An arginine juts from a helix of the target, a cyclic nucleotide-binding domain-containing protein from Cohaesibacter, offering a positive charge beside a long strip of leucines, valines and methionine. An 86-residue helical minibinder lies along that strip.

Target sequence: MSLTSDIDLLRRVPFFSEFNEDQLRLLAFGAESRTYRAKQVIFRQGDLADSGFVIAQGQIRMTISENGLDTQSQILGVGSLVGEMALLAETRRSAMATAIEDVKVVQVRRILFRRVMDEYPDLAATMHSRLVKRLDAMVHDLEGIRSRLDDNRATPMSLEEVADFIGRGE

Starting binder sequence: SDEENLRLIKQLAAAFEELEKDFRAYQADPKSEAKKQKLMDRIDQVLDLLRKVIKGLKASPAGMKEAEAVYKANPGLVKEMGEFVN

That arginine is the target's Arg146, and it forms a salt bridge with the binder's Asp44. The binder's second and third helices supply most of the other contacts. Each mutant is built from, and compared with, the best design so far, called the working design. Every structure here, and every rise, fall or standstill in binding, comes from computation rather than measurement.

## Mutant 1: K65F

Q: Which direction does predicted binding move with K65F?

A: Sharply upward. Lys65, on the binder's third helix, rests against the target's Leu88 but brings its positive charge close to Arg114. Phenylalanine keeps Leu88 and also packs against Phe113, Arg114 and Met117. Nearby, the binder's Glu66 gains a salt bridge with Arg114, and its Ala69 reaches Leu88. The likely explanation is that the ring covers a greasy patch while removing a repulsion. This mutant becomes the working design.

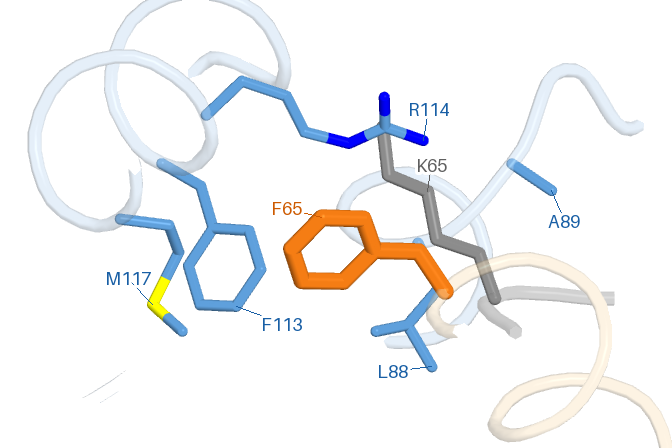
K65F beside the target's Leu88, Phe113, Arg114 and Met117, with the old side chain gray, the new one orange and target residues blue. Dashes in these pictures mark polar contacts in a single prediction; the text counts only contacts that most of the models share.

## Mutant 2: P61S

Q: Briefly: P61S and predicted binding?

A: No real effect. Pro61 sits in a binder loop and only grazes the target's His128, as does serine. With so little contact, the extra flexibility and hydroxyl group seem not to matter. Proline stays.

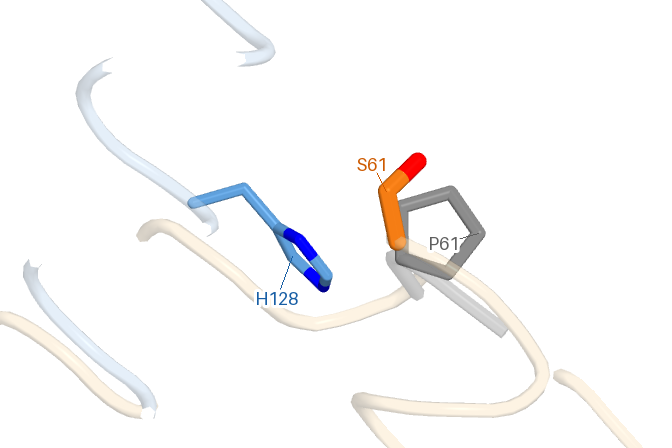
P61S near the target's His128.

## Mutant 3: M40S+L57F

Q: Any predicted binding benefit from M40S+L57F?

A: None; the pair is a liability. Both positions lie on the binder's second helix. Met40 spreads across the target's Arg146, Leu149, Asp150 and Arg153, whereas little serine retains only Arg146. Phe57 trades leucine's backbone hydrogen bond with His128 for packing against His128, Leu131, Val132 and Leu135, while the binder's Lys58 loses Val132. Lost coverage at 40 or crowding at 57 could be responsible, and neither substitution is kept.

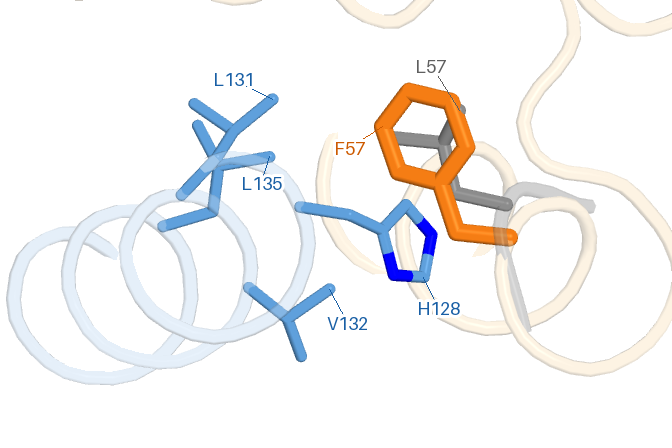
L57F among the target's His128, Leu131, Val132 and Leu135.

## Mutant 4: M40K+N86Q

Q: Say we engineered M40K+N86Q into the binder. Is the prediction a gain, a loss or no real change?

A: No real change. Lys40 still lies against the target's Arg146 and Leu149 and forms a salt bridge with Asp150, but it gives up Arg153 and puts a like charge beside Arg146. These effects may cancel. At the binder's tail, residue 86 just brushes the target's Arg148 in either form. The working design stands.

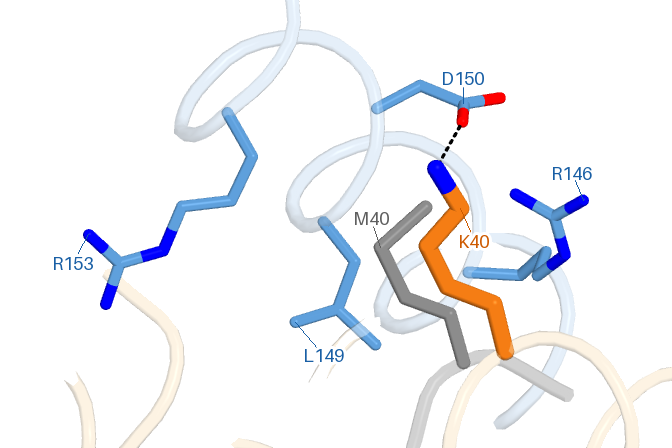
M40K beside the target's Arg146, Leu149, Asp150 and Arg153.

## Mutant 5: A73K

Q: Does A73K weaken predicted binding?

A: No, binding looks unaffected. Ala73, on the binder's third helix, hardly reaches the target's Met85, and lysine comes no further into play. Its charge finds no target partner, so alanine remains.

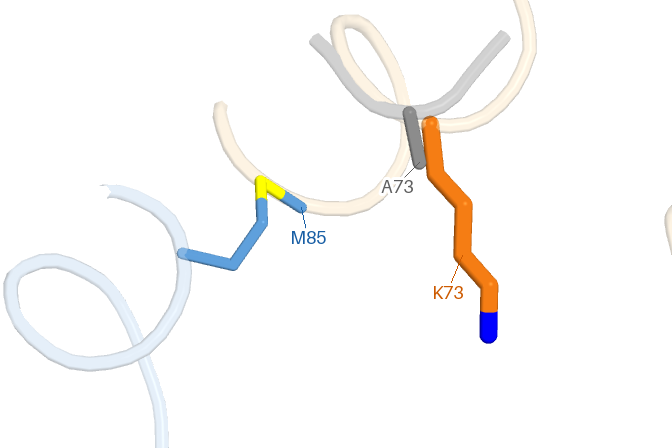
A73K near the target's Met85.

## Mutant 6: R51M+V78R

Q: Which way is binding expected to move with R51M+V78R?

A: Nowhere; it stays flat. On the binder's second helix, Met51 exchanges arginine's salt bridge with the target's Glu143 for packing against Val139. On the third, Val78 nestles against the target's Met138 and Leu142, while Arg78 makes no lasting contact. Smaller contacts come and go elsewhere, but they do not clearly explain why these losses cost so little. The pair is dropped.

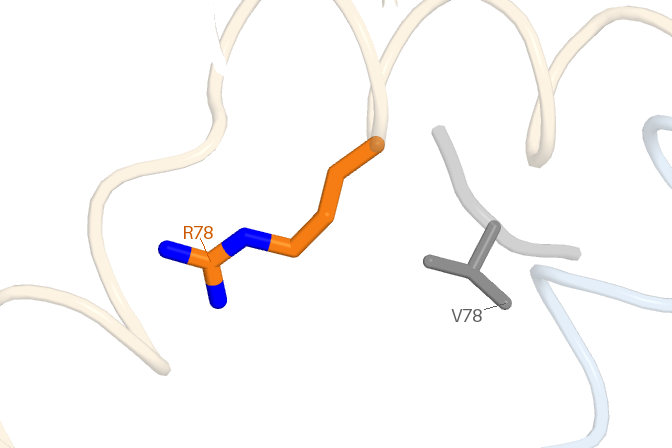
V78R, with the old binder laid onto the new pose and no target residue near enough to draw.

## Mutant 7: M40Q+N86Q

Q: In short, what does M40Q+N86Q do to computed binding?

A: Next to nothing. The binder's Gln40 keeps the target's Arg146 and Leu149, loses Arg153 and hydrogen-bonds to Asp150. Gln86 remains marginal, although the binder's Gly82 and Val85 gain backbone hydrogen bonds with the target's Arg148. Together with the lysine mutant, this suggests that a long polar side chain can stand in for Met40. The working design is unchanged.

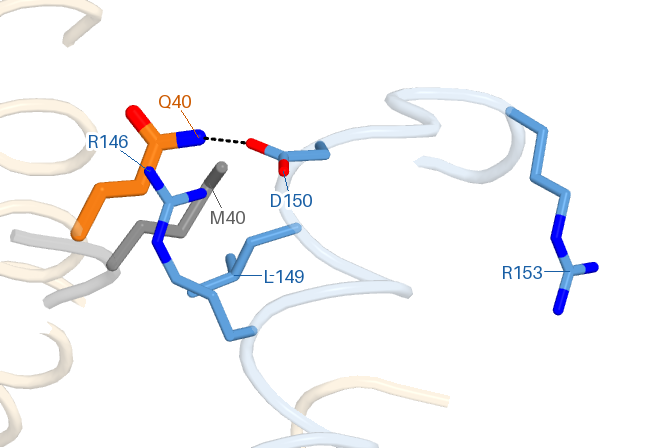
M40Q beside the target's Arg146, Leu149, Asp150 and Arg153.

## Mutant 8: K36F+Y71M

Q: Is any binding benefit expected from K36F+Y71M?

A: No benefit, no harm. Lys36, on the binder's second helix, hydrogen-bonds to the target backbone at Leu149 and Asn152. Phenylalanine cannot do that, but packs against Leu149 and Arg153. On the third helix, Met71 meets the same target residues as tyrosine: Arg134, Leu135 and Met138. Nonpolar bulk may be enough there. Neither substitution is carried forward.

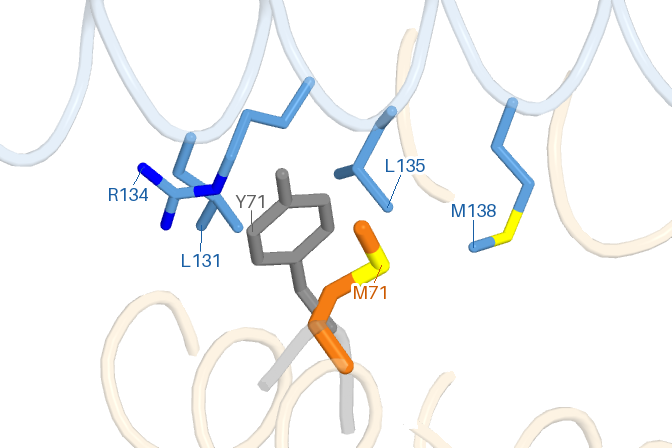
Y71M beside the target's Leu131, Arg134, Leu135 and Met138.

## Mutant 9: E33Y+F65K

Q: Suppose we put E33Y+F65K into the binder. Gain, loss or no real change in modelled binding?

A: A large loss. On the binder's second helix, Glu33 only skims the target's Arg153, and tyrosine finds new partners in Met157 and Phe165. Lys65, however, abandons the target's Leu88, Phe113, Arg114 and Met117, and merely grazes Ala89. The salt bridge from the binder's Glu66 to Arg114 also disappears. Since mutant 1 isolates position 65, losing its ring is the probable cause. The working design keeps Glu33 and Phe65.

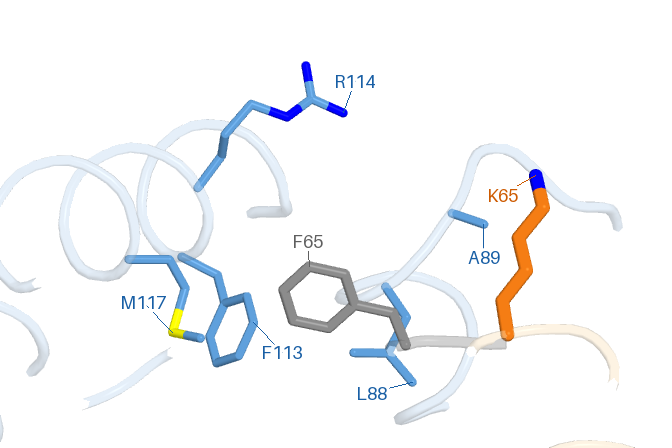
F65K near the target's Leu88, Ala89, Phe113, Arg114 and Met117.

## Mutant 10: V53I

Q: Is V53I predicted to weaken binding?

A: No, it looks about the same. Val53, on the binder's second helix, has only a glancing contact with the target's Leu135, and isoleucine's extra carbon does not close the gap. Valine stays.

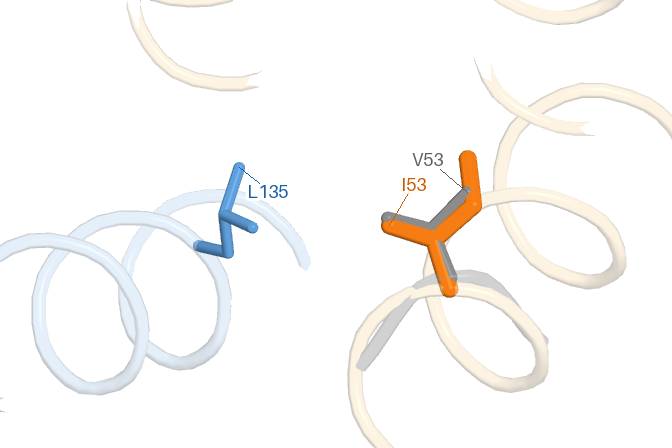
V53I near the target's Leu135.

## Mutant 11: K72M

Q: In which direction does K72M push computed binding?

A: Neither; it holds level. Lys72, on the binder's third helix, packs against the target's Phe15, Met85 and Leu88, with its charge near Arg134. Methionine removes that repulsion and touches Phe15, Glu84 and Met85, but lets go of Leu88. The trade appears even, and lysine is retained.

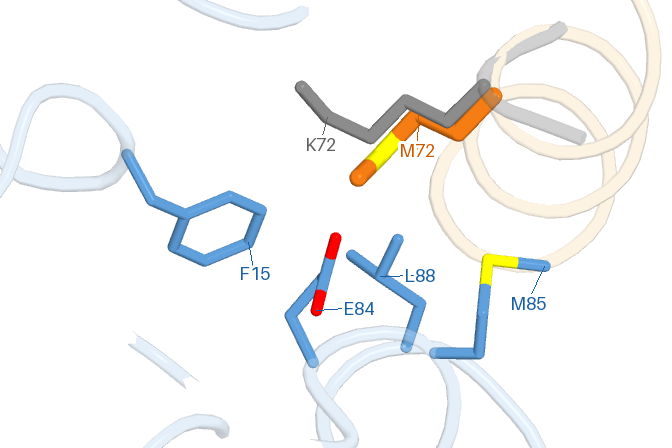
K72M among the target's Phe15, Glu84, Met85 and Leu88.

## Mutant 12: M40I+A67P

Q: Briefly: M40I+A67P and modelled binding?

A: The pair impairs it severely. The binder's Ile40 holds the target's Arg146 and Leu149, but loses Asp150, Arg153 and the backbone hydrogen bond with Arg146. Position 67 goes from brushing the target's Leu131 to packing against Leu88. The whole pose shifts, and the binder's Met64 leaves the target's Met127 and His128. Proline lacks the amide hydrogen a helix relies on, so it may distort the third helix just beside Phe65, though isoleucine could share the blame. Both are discarded.

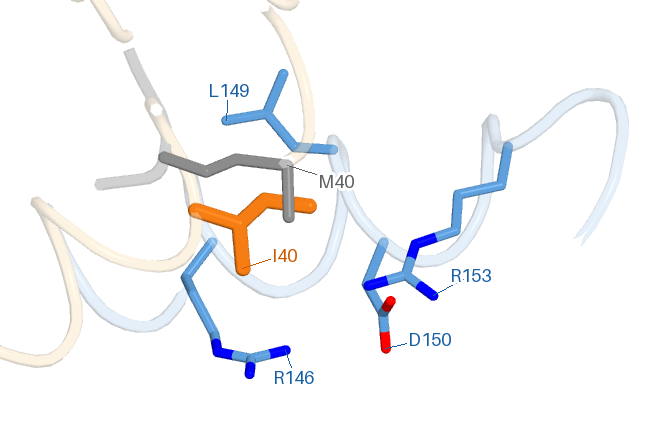
M40I beside the target's Arg146, Leu149, Asp150 and Arg153.

## Mutant 13: I54L

Q: Does I54L bring any predicted benefit?

A: No benefit, and no harm either. Ile54, on the binder's second helix, lies against the target's Leu135 and Asp136. Leucine keeps both and adds Val132, suggesting that either shape of hydrophobic side chain fits. Isoleucine stays.

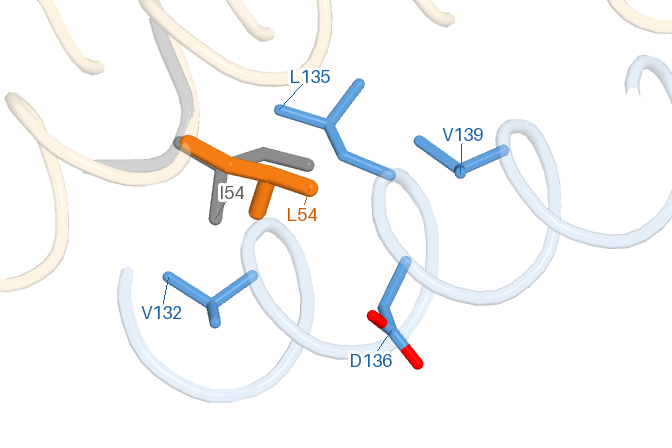
I54L beside the target's Val132, Leu135, Asp136 and Val139.

## Mutant 14: M81Y

Q: Say we introduced M81Y. Should we expect a gain, a loss or no real change?

A: No real change. Met81, on the binder's third helix, packs against the target's Ile145, which the stiffer tyrosine hardly reaches. That contact apparently carries little weight by itself. The working design keeps methionine.

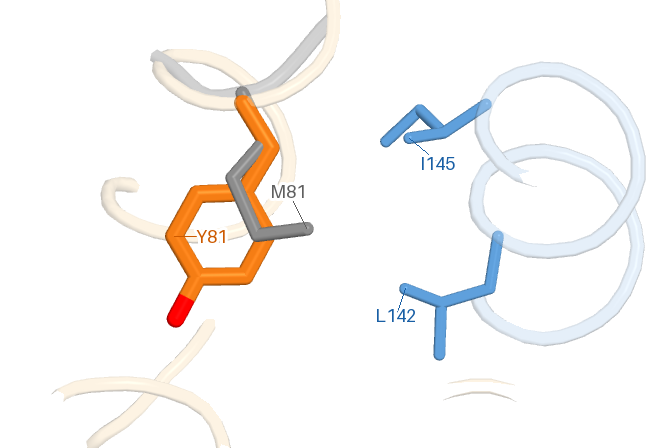
M81Y near the target's Leu142 and Ile145.

## Mutant 15: A67G

Q: Does A67G weaken computed binding?

A: No, binding seems untouched. Alanine and glycine at this third-helix position are both only just in contact with the target's Leu131. The binder's methyl group thus looks dispensable, which suggests that any harm from proline here comes from its ring rather than from losing alanine. Ala67 remains.

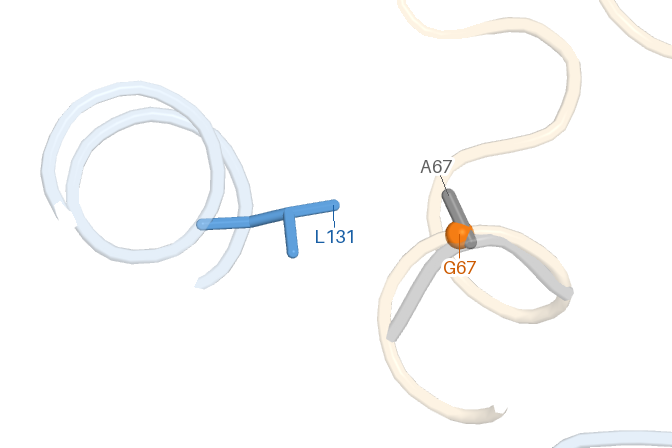
A67G near the target's Leu131.

## Mutant 16: A69F+P75A

Q: Which direction does predicted binding take with A69F+P75A?

A: Upward. Ala69, one turn along the binder's third helix from Phe65, touches only the target's Leu88. Phenylalanine extends over Met85, Leu88, Ala89 and Thr91, while the binder's Lys72 loses the target's Phe15. Residue 75 scarcely meets the target's Met138 before or after, but replacing proline may steady the helix. Broader packing and a more regular helix are both plausible contributors, and no mutant separates them. This becomes the working design.

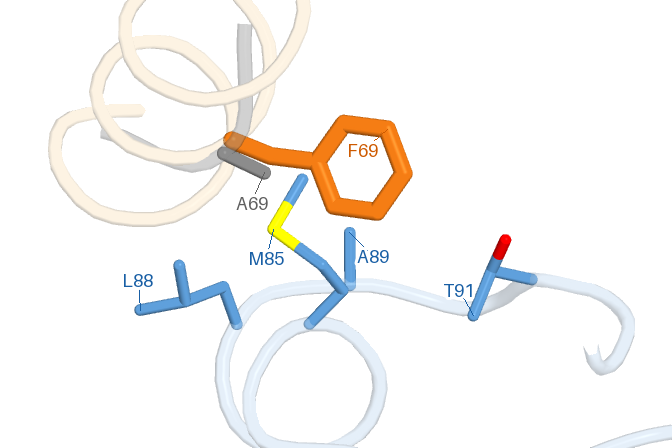
A69F beside the target's Met85, Leu88, Ala89 and Thr91.

## Mutant 17: P61E+K72R

Q: P61E+K72R and expected binding?

A: No appreciable effect. In the binder's loop, Glu61 packs against the target's His128, which proline only skims. Arg72 gains the target's Phe15 and keeps Met85, but gives up Leu88 and lysine's salt bridge with Glu84, and its charge is still near Arg134. Gains and losses may balance, and neither substitution is adopted.

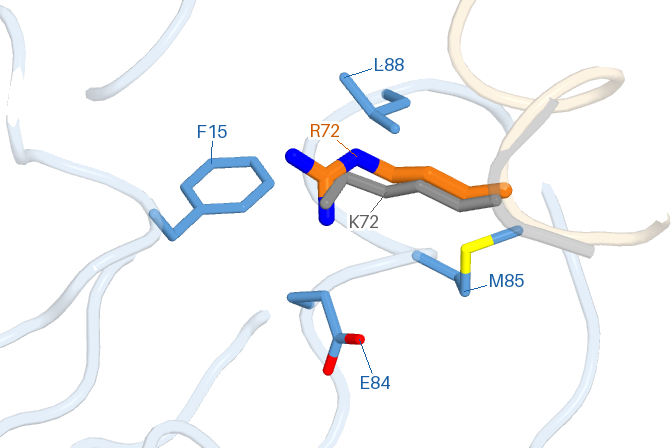
K72R among the target's Phe15, Glu84, Met85 and Leu88.

## What the target wants

The best design overall is mutant 16, carrying K65F+A69F+P75A. Its predicted binding is far better than the starting design's, and its interface is modelled with confidence.

Final binder sequence: SDEENLRLIKQLAAAFEELEKDFRAYQADPKSEAKKQKLMDRIDQVLDLLRKVIKGLKASPAGMFEAEFVYKANAGLVKEMGEFVN

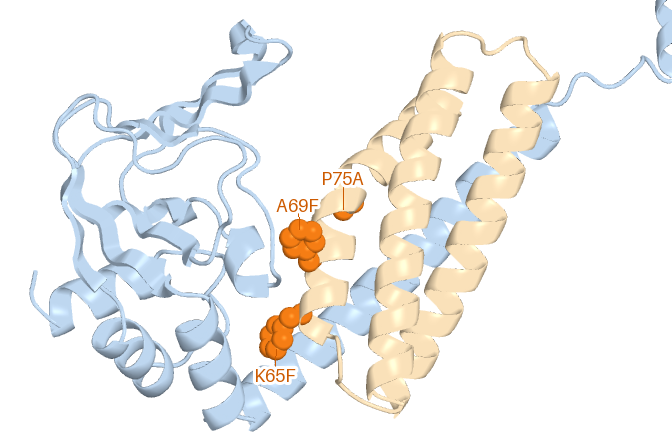
The final complex, with the target pale blue, the binder pale orange and the side chains that differ from the start as orange spheres.

The predictions favor a binder that covers two regions. Along the target's helix from Leu135 to Leu149, the binder presents hydrophobic side chains at 43, 47, 50, 54, 71 and 85. Salt bridges flank them, including the binder's Asp44 with Arg146 and Glu68 with Arg134, although several of these positions are never varied. At binder position 40, a long side chain such as methionine, lysine or glutamine suits the surface between the target's Arg146 and Asp150.

The predicted gains involve the other region, around the target's Leu88. The clearest preference is for phenylalanine at binder position 65, against Leu88, Phe113 and Met117, with Glu66 pairing with the target's Arg114. A second phenylalanine at 69 is favored in combination with alanine at 75.

The predictions argue against lysine at binder position 65 and against the pairs M40S+L57F and M40I+A67P, with proline inside the third helix a particular suspect. The substitutions tried at the binder's fringe positions 53, 61, 73 and 86 offer little.